# Designing a minibinder against urease subunit gamma

A methionine lies midway along a hydrophobic helix face of urease subunit gamma, with a lysine toward one end and arginines toward the other. All structures and outcomes here are computed: a prediction, not an experiment, settles each comparison.

Target sequence: MNLTPREKDKLLISMAAMVARRRLERGVKLNHPEAIALITDFVVEGARDGRSVAELMEAGAHVLTRDQVMEGIAEMIHDIQIEATFPDGTKLVTVHEPIR

Starting binder: MTREDLIDLLFKANKLAAKMAIGSESSHAEIAEELKEEFREFAINEEGISEEEFNEAYEEARKLYEEWVAAQ

In silico complex, binder last:
């Protein structure tokens, strides 16, 4: 089975999120790609679970706190826009000010 | 999942590991190993890839990555 570039990106993000989760659990502060991967994966999985766009926009901003990321990372990420597949179709979820 | 897809994913995982290592307490090699193991579990348990097929794809991806780095 051949994977599209988008499908490959989702797999990479999923695997990166698993690695980042373990690092977070060990008390390691996350860098930019790790933070993006965790928040993106949270939204993508929540969409598959049927949570609403509005719910995911809110909950996505509570995945990581400022003390869980390296200095400066929270200020670098103003918003994250995620194209996620819901049971009723593909929608855009924007998590504004995702690290607080 | 085809052999070519797996090689491409593992190559990209090495690139991603390098980015994840920037400013990290973990080395590139440690992160790359963690990503490799996640892909191994996925490939073997969910896609039916044999351990031998996975190892062959991994070795090819590693060589491609080393060549890519040397060409930078």
């Amino acid at each position: 089975m051949n994977l599209t570039p988008r499908e490959k990106d989702k797999l990479l993000i999923s695997m990166a999120a698993m690695v980042a989760r373990r690092r977070l659990e060990r008390g390691v502060k996350l860098n930019h790609p790790e933070a993006i991967a965790l928040i993106t994966d949270f939204v993508v999985e929540g969409a598959r679970d049927g949570r609403s766009v509005a719910e995911l926009m809110e909950a996505g901003a509570h995945v990581l706190t400022r003390d869980q990321v390296m200095e400066g990372i929270a200020e670098m990420i103003h918003d994250i826009q995620i194209e996620a597949t819901f049971p009723d179709g593909t929608k855009l979820v924007t998590v504004h000010e995702p690290i607080r | 999942m085809t052999r070519e897809d797996l090689i491409d994913l593992l190559f990209k995982a090495n690139k991603l590991a390098a980015k994840m290592a920037i400013g990290s307490e973990s080395s590139h090699a440690e992160i790359a190993e963690e990503l490799k193991e996640e892909f191994r579990e996925f490939a073997i348990n969910e896609e039916g890839i044999s351990e031998e097929e996975f190892n062959e794809a991994y070795e090819e991806a590693r060589k491609l990555y080393e060549e890519w780095v040397a060409a930078q």

Each design mutates the current lead, initially the starting binder, whose first two helices lie against this face.

## 1. L16→F + I22→N + I31→W

Binder L16 grazes target L12 and A16, I22 makes a backbone hydrogen bond to target N31, and I31 has no stable contact. In predicted binding, this design is a step backward from the current lead.

F16 adds packing and W31 hydrogen-bonds to target E34, but N22 loses the backbone bond. That loss, or the added bulk, may outweigh the new contacts.

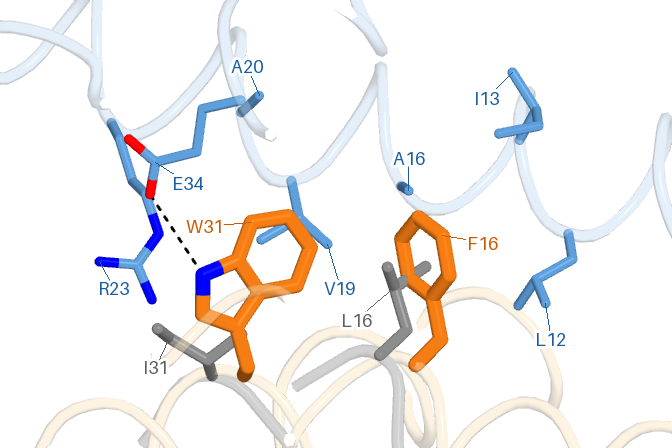
I31→W and L16→F by target L12, A16, V19, R23 and E34, with old side chains gray, new ones orange and target residues blue. Each close-up shows one of several predicted models, with close polar atoms joined by dashes; only those that persist from model to model count as bonds in the text.

## 2. L9→D + K19→E + G23→V

Binder L9, on helix 1, rests against target K8, L11 and L12, while K19 and G23 only brush the target. Set against the current lead, the variant's computed binding is far inferior.

No reliable pose emerges. Placing a charge against the target's leucines is a plausible cause, though it is not tested alone.

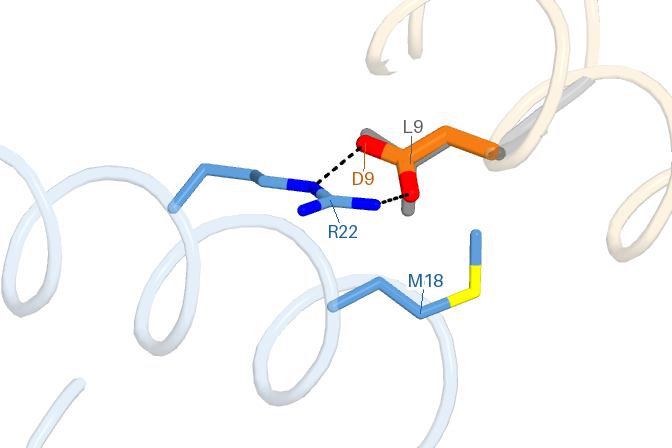
L9→D near target M18 and R22, with the old binder superimposed on the new pose.

## 3. D5→W + K19→L

Binder D5 forms a salt bridge with target K8 and a hydrogen bond to the target L3 backbone; K19 skims target N31 and P33. Following these mutations, the binder is expected to bind much less tightly.

W5 keeps the hydrogen bond but not the salt bridge, and L19 stays peripheral. Tryptophan may be too bulky beside the target's N-terminus.

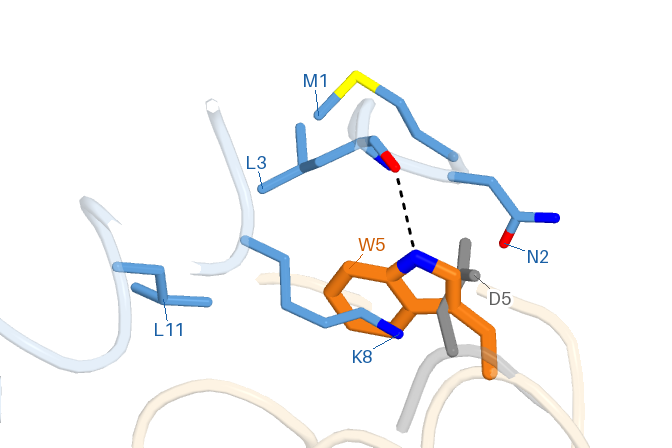
D5→W beside target N2, L3, K8 and L11.

## 4. D5→E + A29→E + V69→I

Binder D5 contacts target N2, L3 and K8, whereas A29 and V69 lie off the interface. For modelled binding, the combination is a setback.

E5 still hydrogen-bonds to target L3 but loses target K8, suggesting that the longer side chain fits poorly despite its unchanged charge.

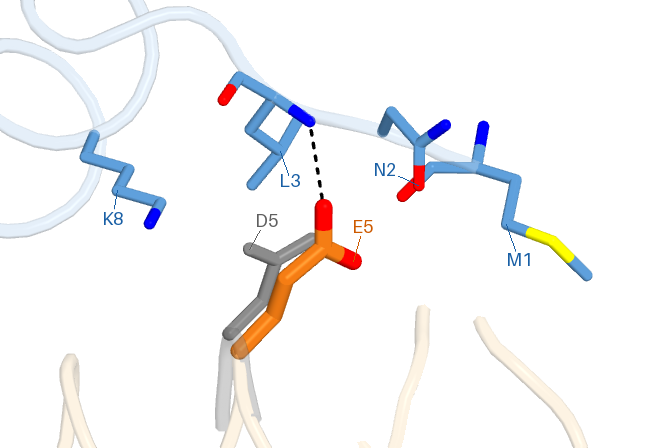
D5→E beside target M1, N2, L3 and K8.

## 5. D5→E + F39→V + V69→L

Binder D5 pairs with target K8, F39 on helix 2 covers target L12 and M15, and V69 makes no lasting contact. Compared with the current lead, predicted binding is far weaker.

The binder cannot be placed with confidence. Valine may leave a hydrophobic gap, compounding any cost at position 5.

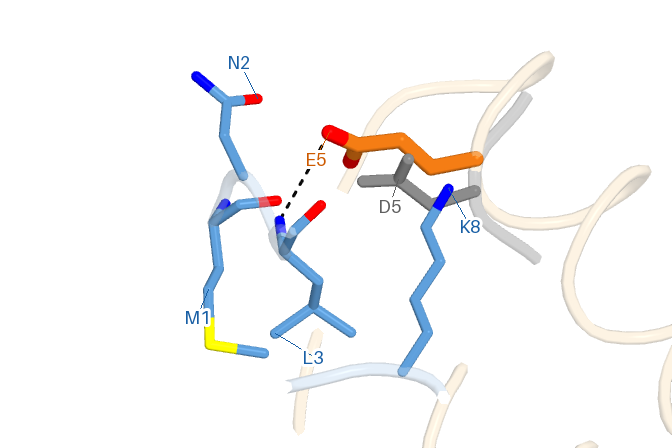
D5→E with target M1, N2, L3 and K8.

## 6. D5→E

Binder D5, the partner of target L3 and K8, now changes alone. With this mutation, the binder is predicted to hold the target less tightly.

E5 hydrogen-bonds to the backbone of target N2 and L3 but forms no salt bridge. One extra methylene apparently misplaces the carboxylate.

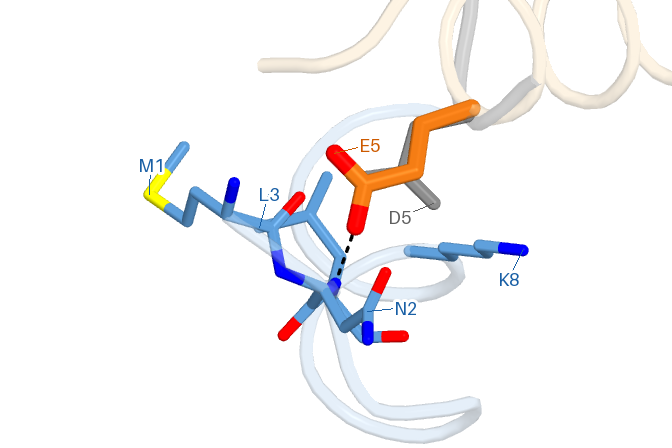
D5→E near the target's N-terminal residues and K8.

## 7. A21→V + S24→L + F39→M

Binder A21 grazes target N31, loop residue S24 hydrogen-bonds to target R23, and F39 sits on target L12 and M15. In computed binding, this is a large step backward.

No dependable pose results. Leucine cannot replace serine's hydroxyl and methionine lacks the aromatic ring, but their effects cannot be separated.

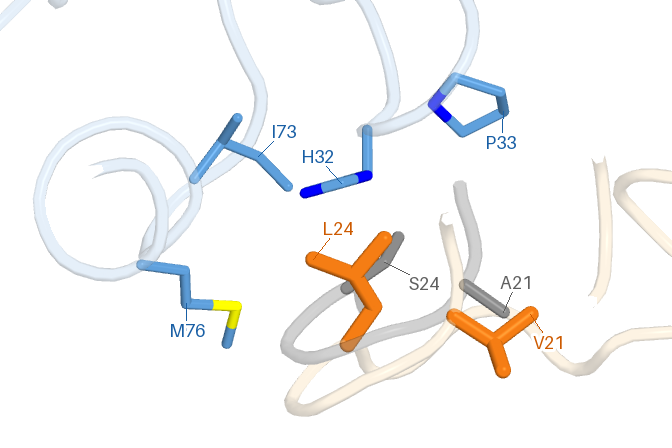
S24→L and A21→V near target H32, P33, I73 and M76, with the old binder overlaid on the new pose.

## 8. T2→M + K19→V + F39→L

Binder T2 touches target M1, K19 brushes target N31 and P33, and F39 spans target L12 and M15. Against the current lead, the variant's modelled binding is inferior.

M2 shifts to target N2, and L39 retains only target M15. Leucine may be too small to cover this patch; the binder loop also loses hydrogen bonds to target R23 and N31.

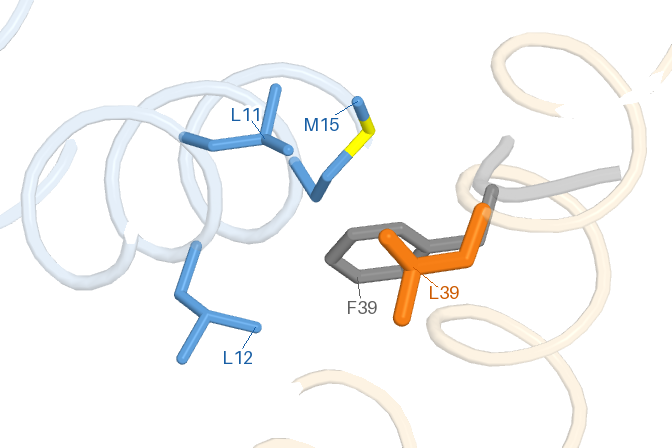
F39→L by target L11, L12 and M15.

## 9. E30→D + F39→L

Binder E30 has no consistent target partner, while F39 contacts target L12 and M15. After these mutations, weaker binding is expected.

L39 again loses target L12, and D30 stays off the interface. New salt bridges from binder E34 to target R22 and R23 apparently fail to compensate, which points again to the ring's value.

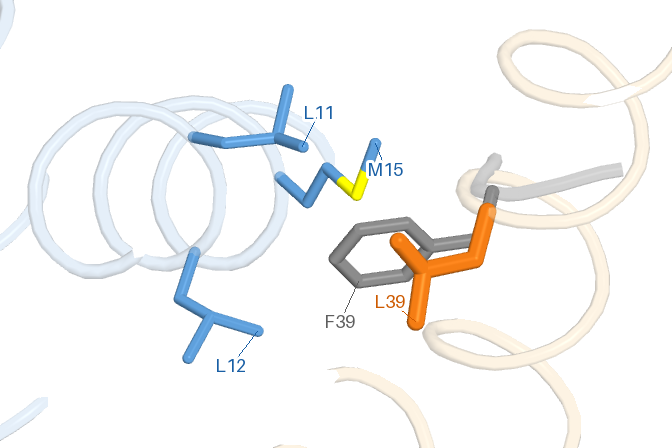
F39→L with target L11, L12 and M15.

## 10. A21→G + E25→V

Binder A21 and E25 lightly touch target N31 and R23, respectively. In predicted binding, the pair falls behind the current lead.

V25 reaches target V28, but binder M20 loses target P33. Glycine may loosen the end of helix 1, though the contacts establish no clear cause.

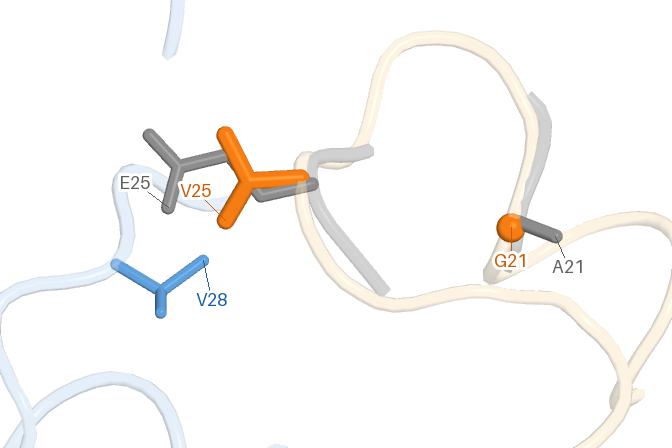
E25→V and A21→G, shown with target V28.

## 11. K12→L + G23→F + F42→I

Binder K12 lies on target L12, near the like charge of target K8; G23 skims target M70, and F42 covers target L11 and M15. Beside the current lead, this variant's computed binding is far poorer.

Its placement is uncertain. The loop may need glycine's flexibility, or β-branched isoleucine may fit position 42 badly.

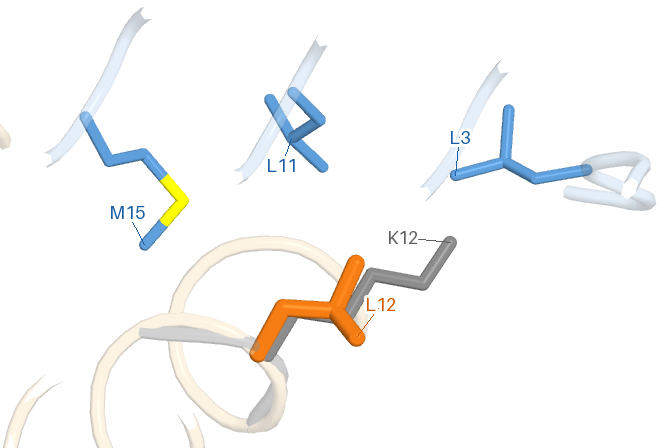
K12→L near target L3, L11 and M15, with the old binder superimposed on the new pose.

## 12. E38→V + F42→H

On helix 2, binder E38 lies against target M15 and M18 and pairs with target R22; F42 contacts target L11 and M15. Following these mutations, the binder is predicted to bind more tightly, and it becomes the current lead.

V38 trades the salt bridge for contact with target V19, while H42 keeps phenylalanine's partners. The smaller, more polar ring may suit the patch's edge, but neither mutation is isolated.

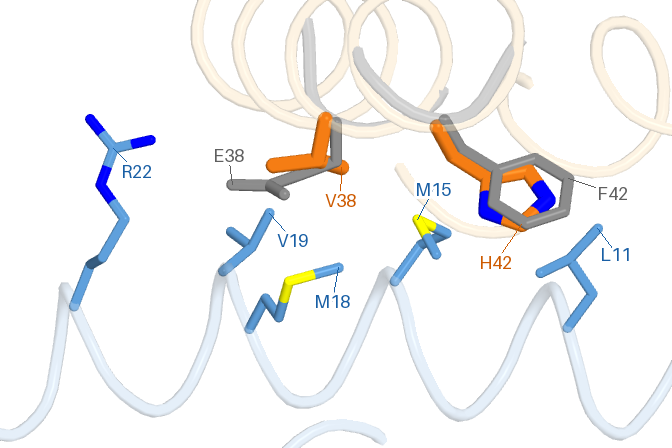
E38→V and F42→H by target L11, M15, M18, V19 and R22.

## 13. K19→D + I31→Y + E47→M

In the current lead, K19 makes a backbone hydrogen bond to target N31, I31 grazes target R23, and E47 lies off the interface. In modelled binding, the set is a slight improvement and is carried forward.

Y31 lies against target V19 and R23 and hydrogen-bonds to target E34. This may offset the backbone bond that D19 loses; M47 makes no stable contact.

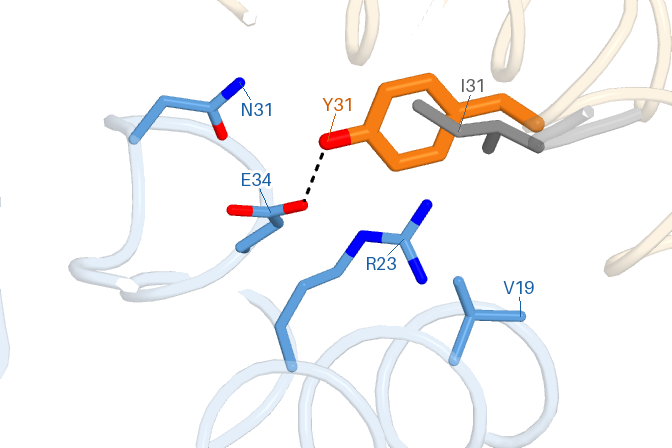
I31→Y by target V19, R23, N31 and E34.

## 14. D5→T + I44→L

Binder D5 still engages target N2, L3 and K8, while I44 has no lasting target contact. The variant's predicted binding is about equal to that of the current lead, which is retained.

T5 touches only target L3, and L44 stays clear. The salt bridge thus seems dispensable in this background, so compactness may matter more than charge at position 5.

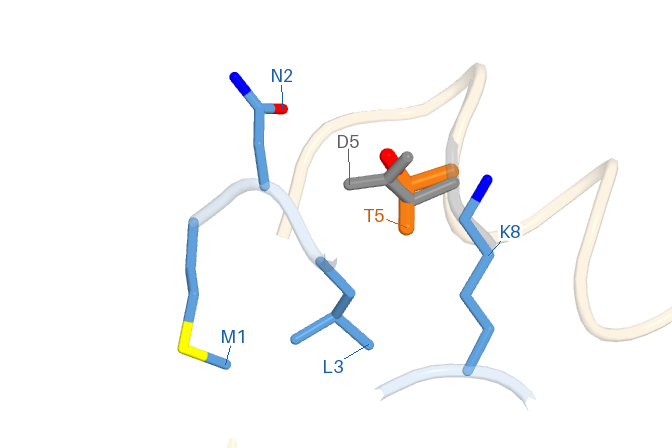
D5→T beside target M1, N2, L3 and K8.

## 15. V38→E

Binder V38 rests on target M15 and M18. With glutamate restored, the binder is expected to bind more tightly, and it becomes the current lead.

E38 keeps both methionine contacts and regains the salt bridge to target R22, the likely source of the gain. This suggests that H42 drove the improvement in design 12, although the background differs.

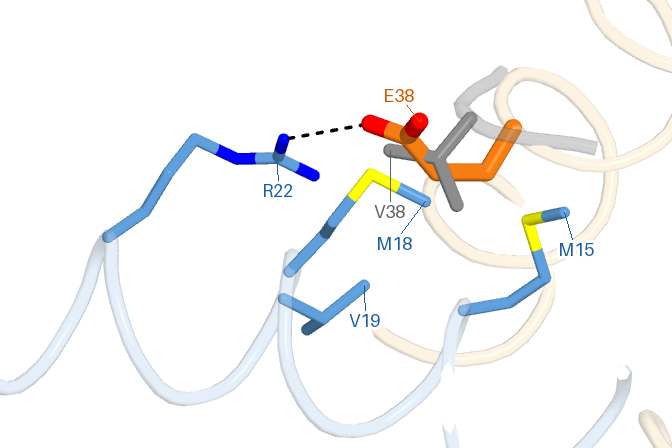
V38→E by target M15, M18, V19 and R22.

## 16. D8→Y

Binder D8, on helix 1, forms a salt bridge with target K8. In computed binding, the mutation is a step backward and is not kept.

Y8 leans on that lysine without pairing with its charge, which probably explains the loss. Binder I22 also loses its backbone bond to target N31.

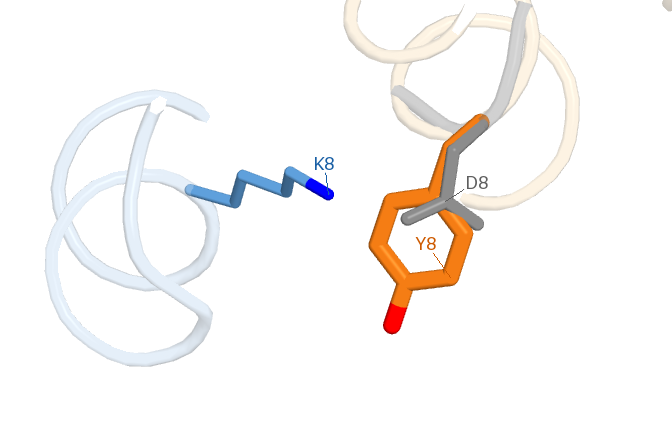
D8→Y beside target K8.

## What this target wants

The best binder is design 15, which carries K19→D + I31→Y + F42→H + E47→M. It is predicted to bind far better than the start, with a confidently modelled interface.

Final sequence: MTREDLIDLLFKANKLAADMAIGSESSHAEYAEELKEEFREHAINEMGISEEEFNEAYEEARKLYEEWVAAQ

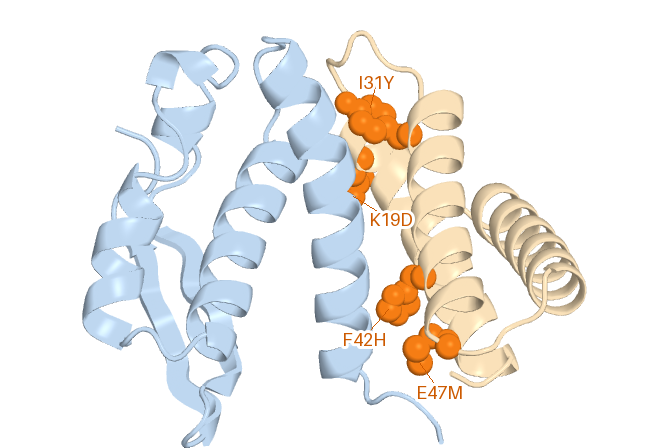
The final complex, with the target pale blue, the binder pale orange and side chains that differ from the start as orange spheres.

The predictions favor hydrophobic binder residues L9, M20, L35 and F39 over the target's helix face from L11 to V19. Acidic residues flank them: binder D5 and D8 meet target K8, while binder E34 and E38 meet the target's arginines. Single mutations support D5, D8 and E38. Evidence for histidine at 42 and a hydrogen-bonding tyrosine at 31 comes only from combinations.

The predictions disfavor long or bulky side chains at binder position 5 and the uncharged replacements tried at 8 and 38. Less directly, they argue against a charge at 9, losing the ring at 39, and disturbing the loop that reaches target R23 and N31.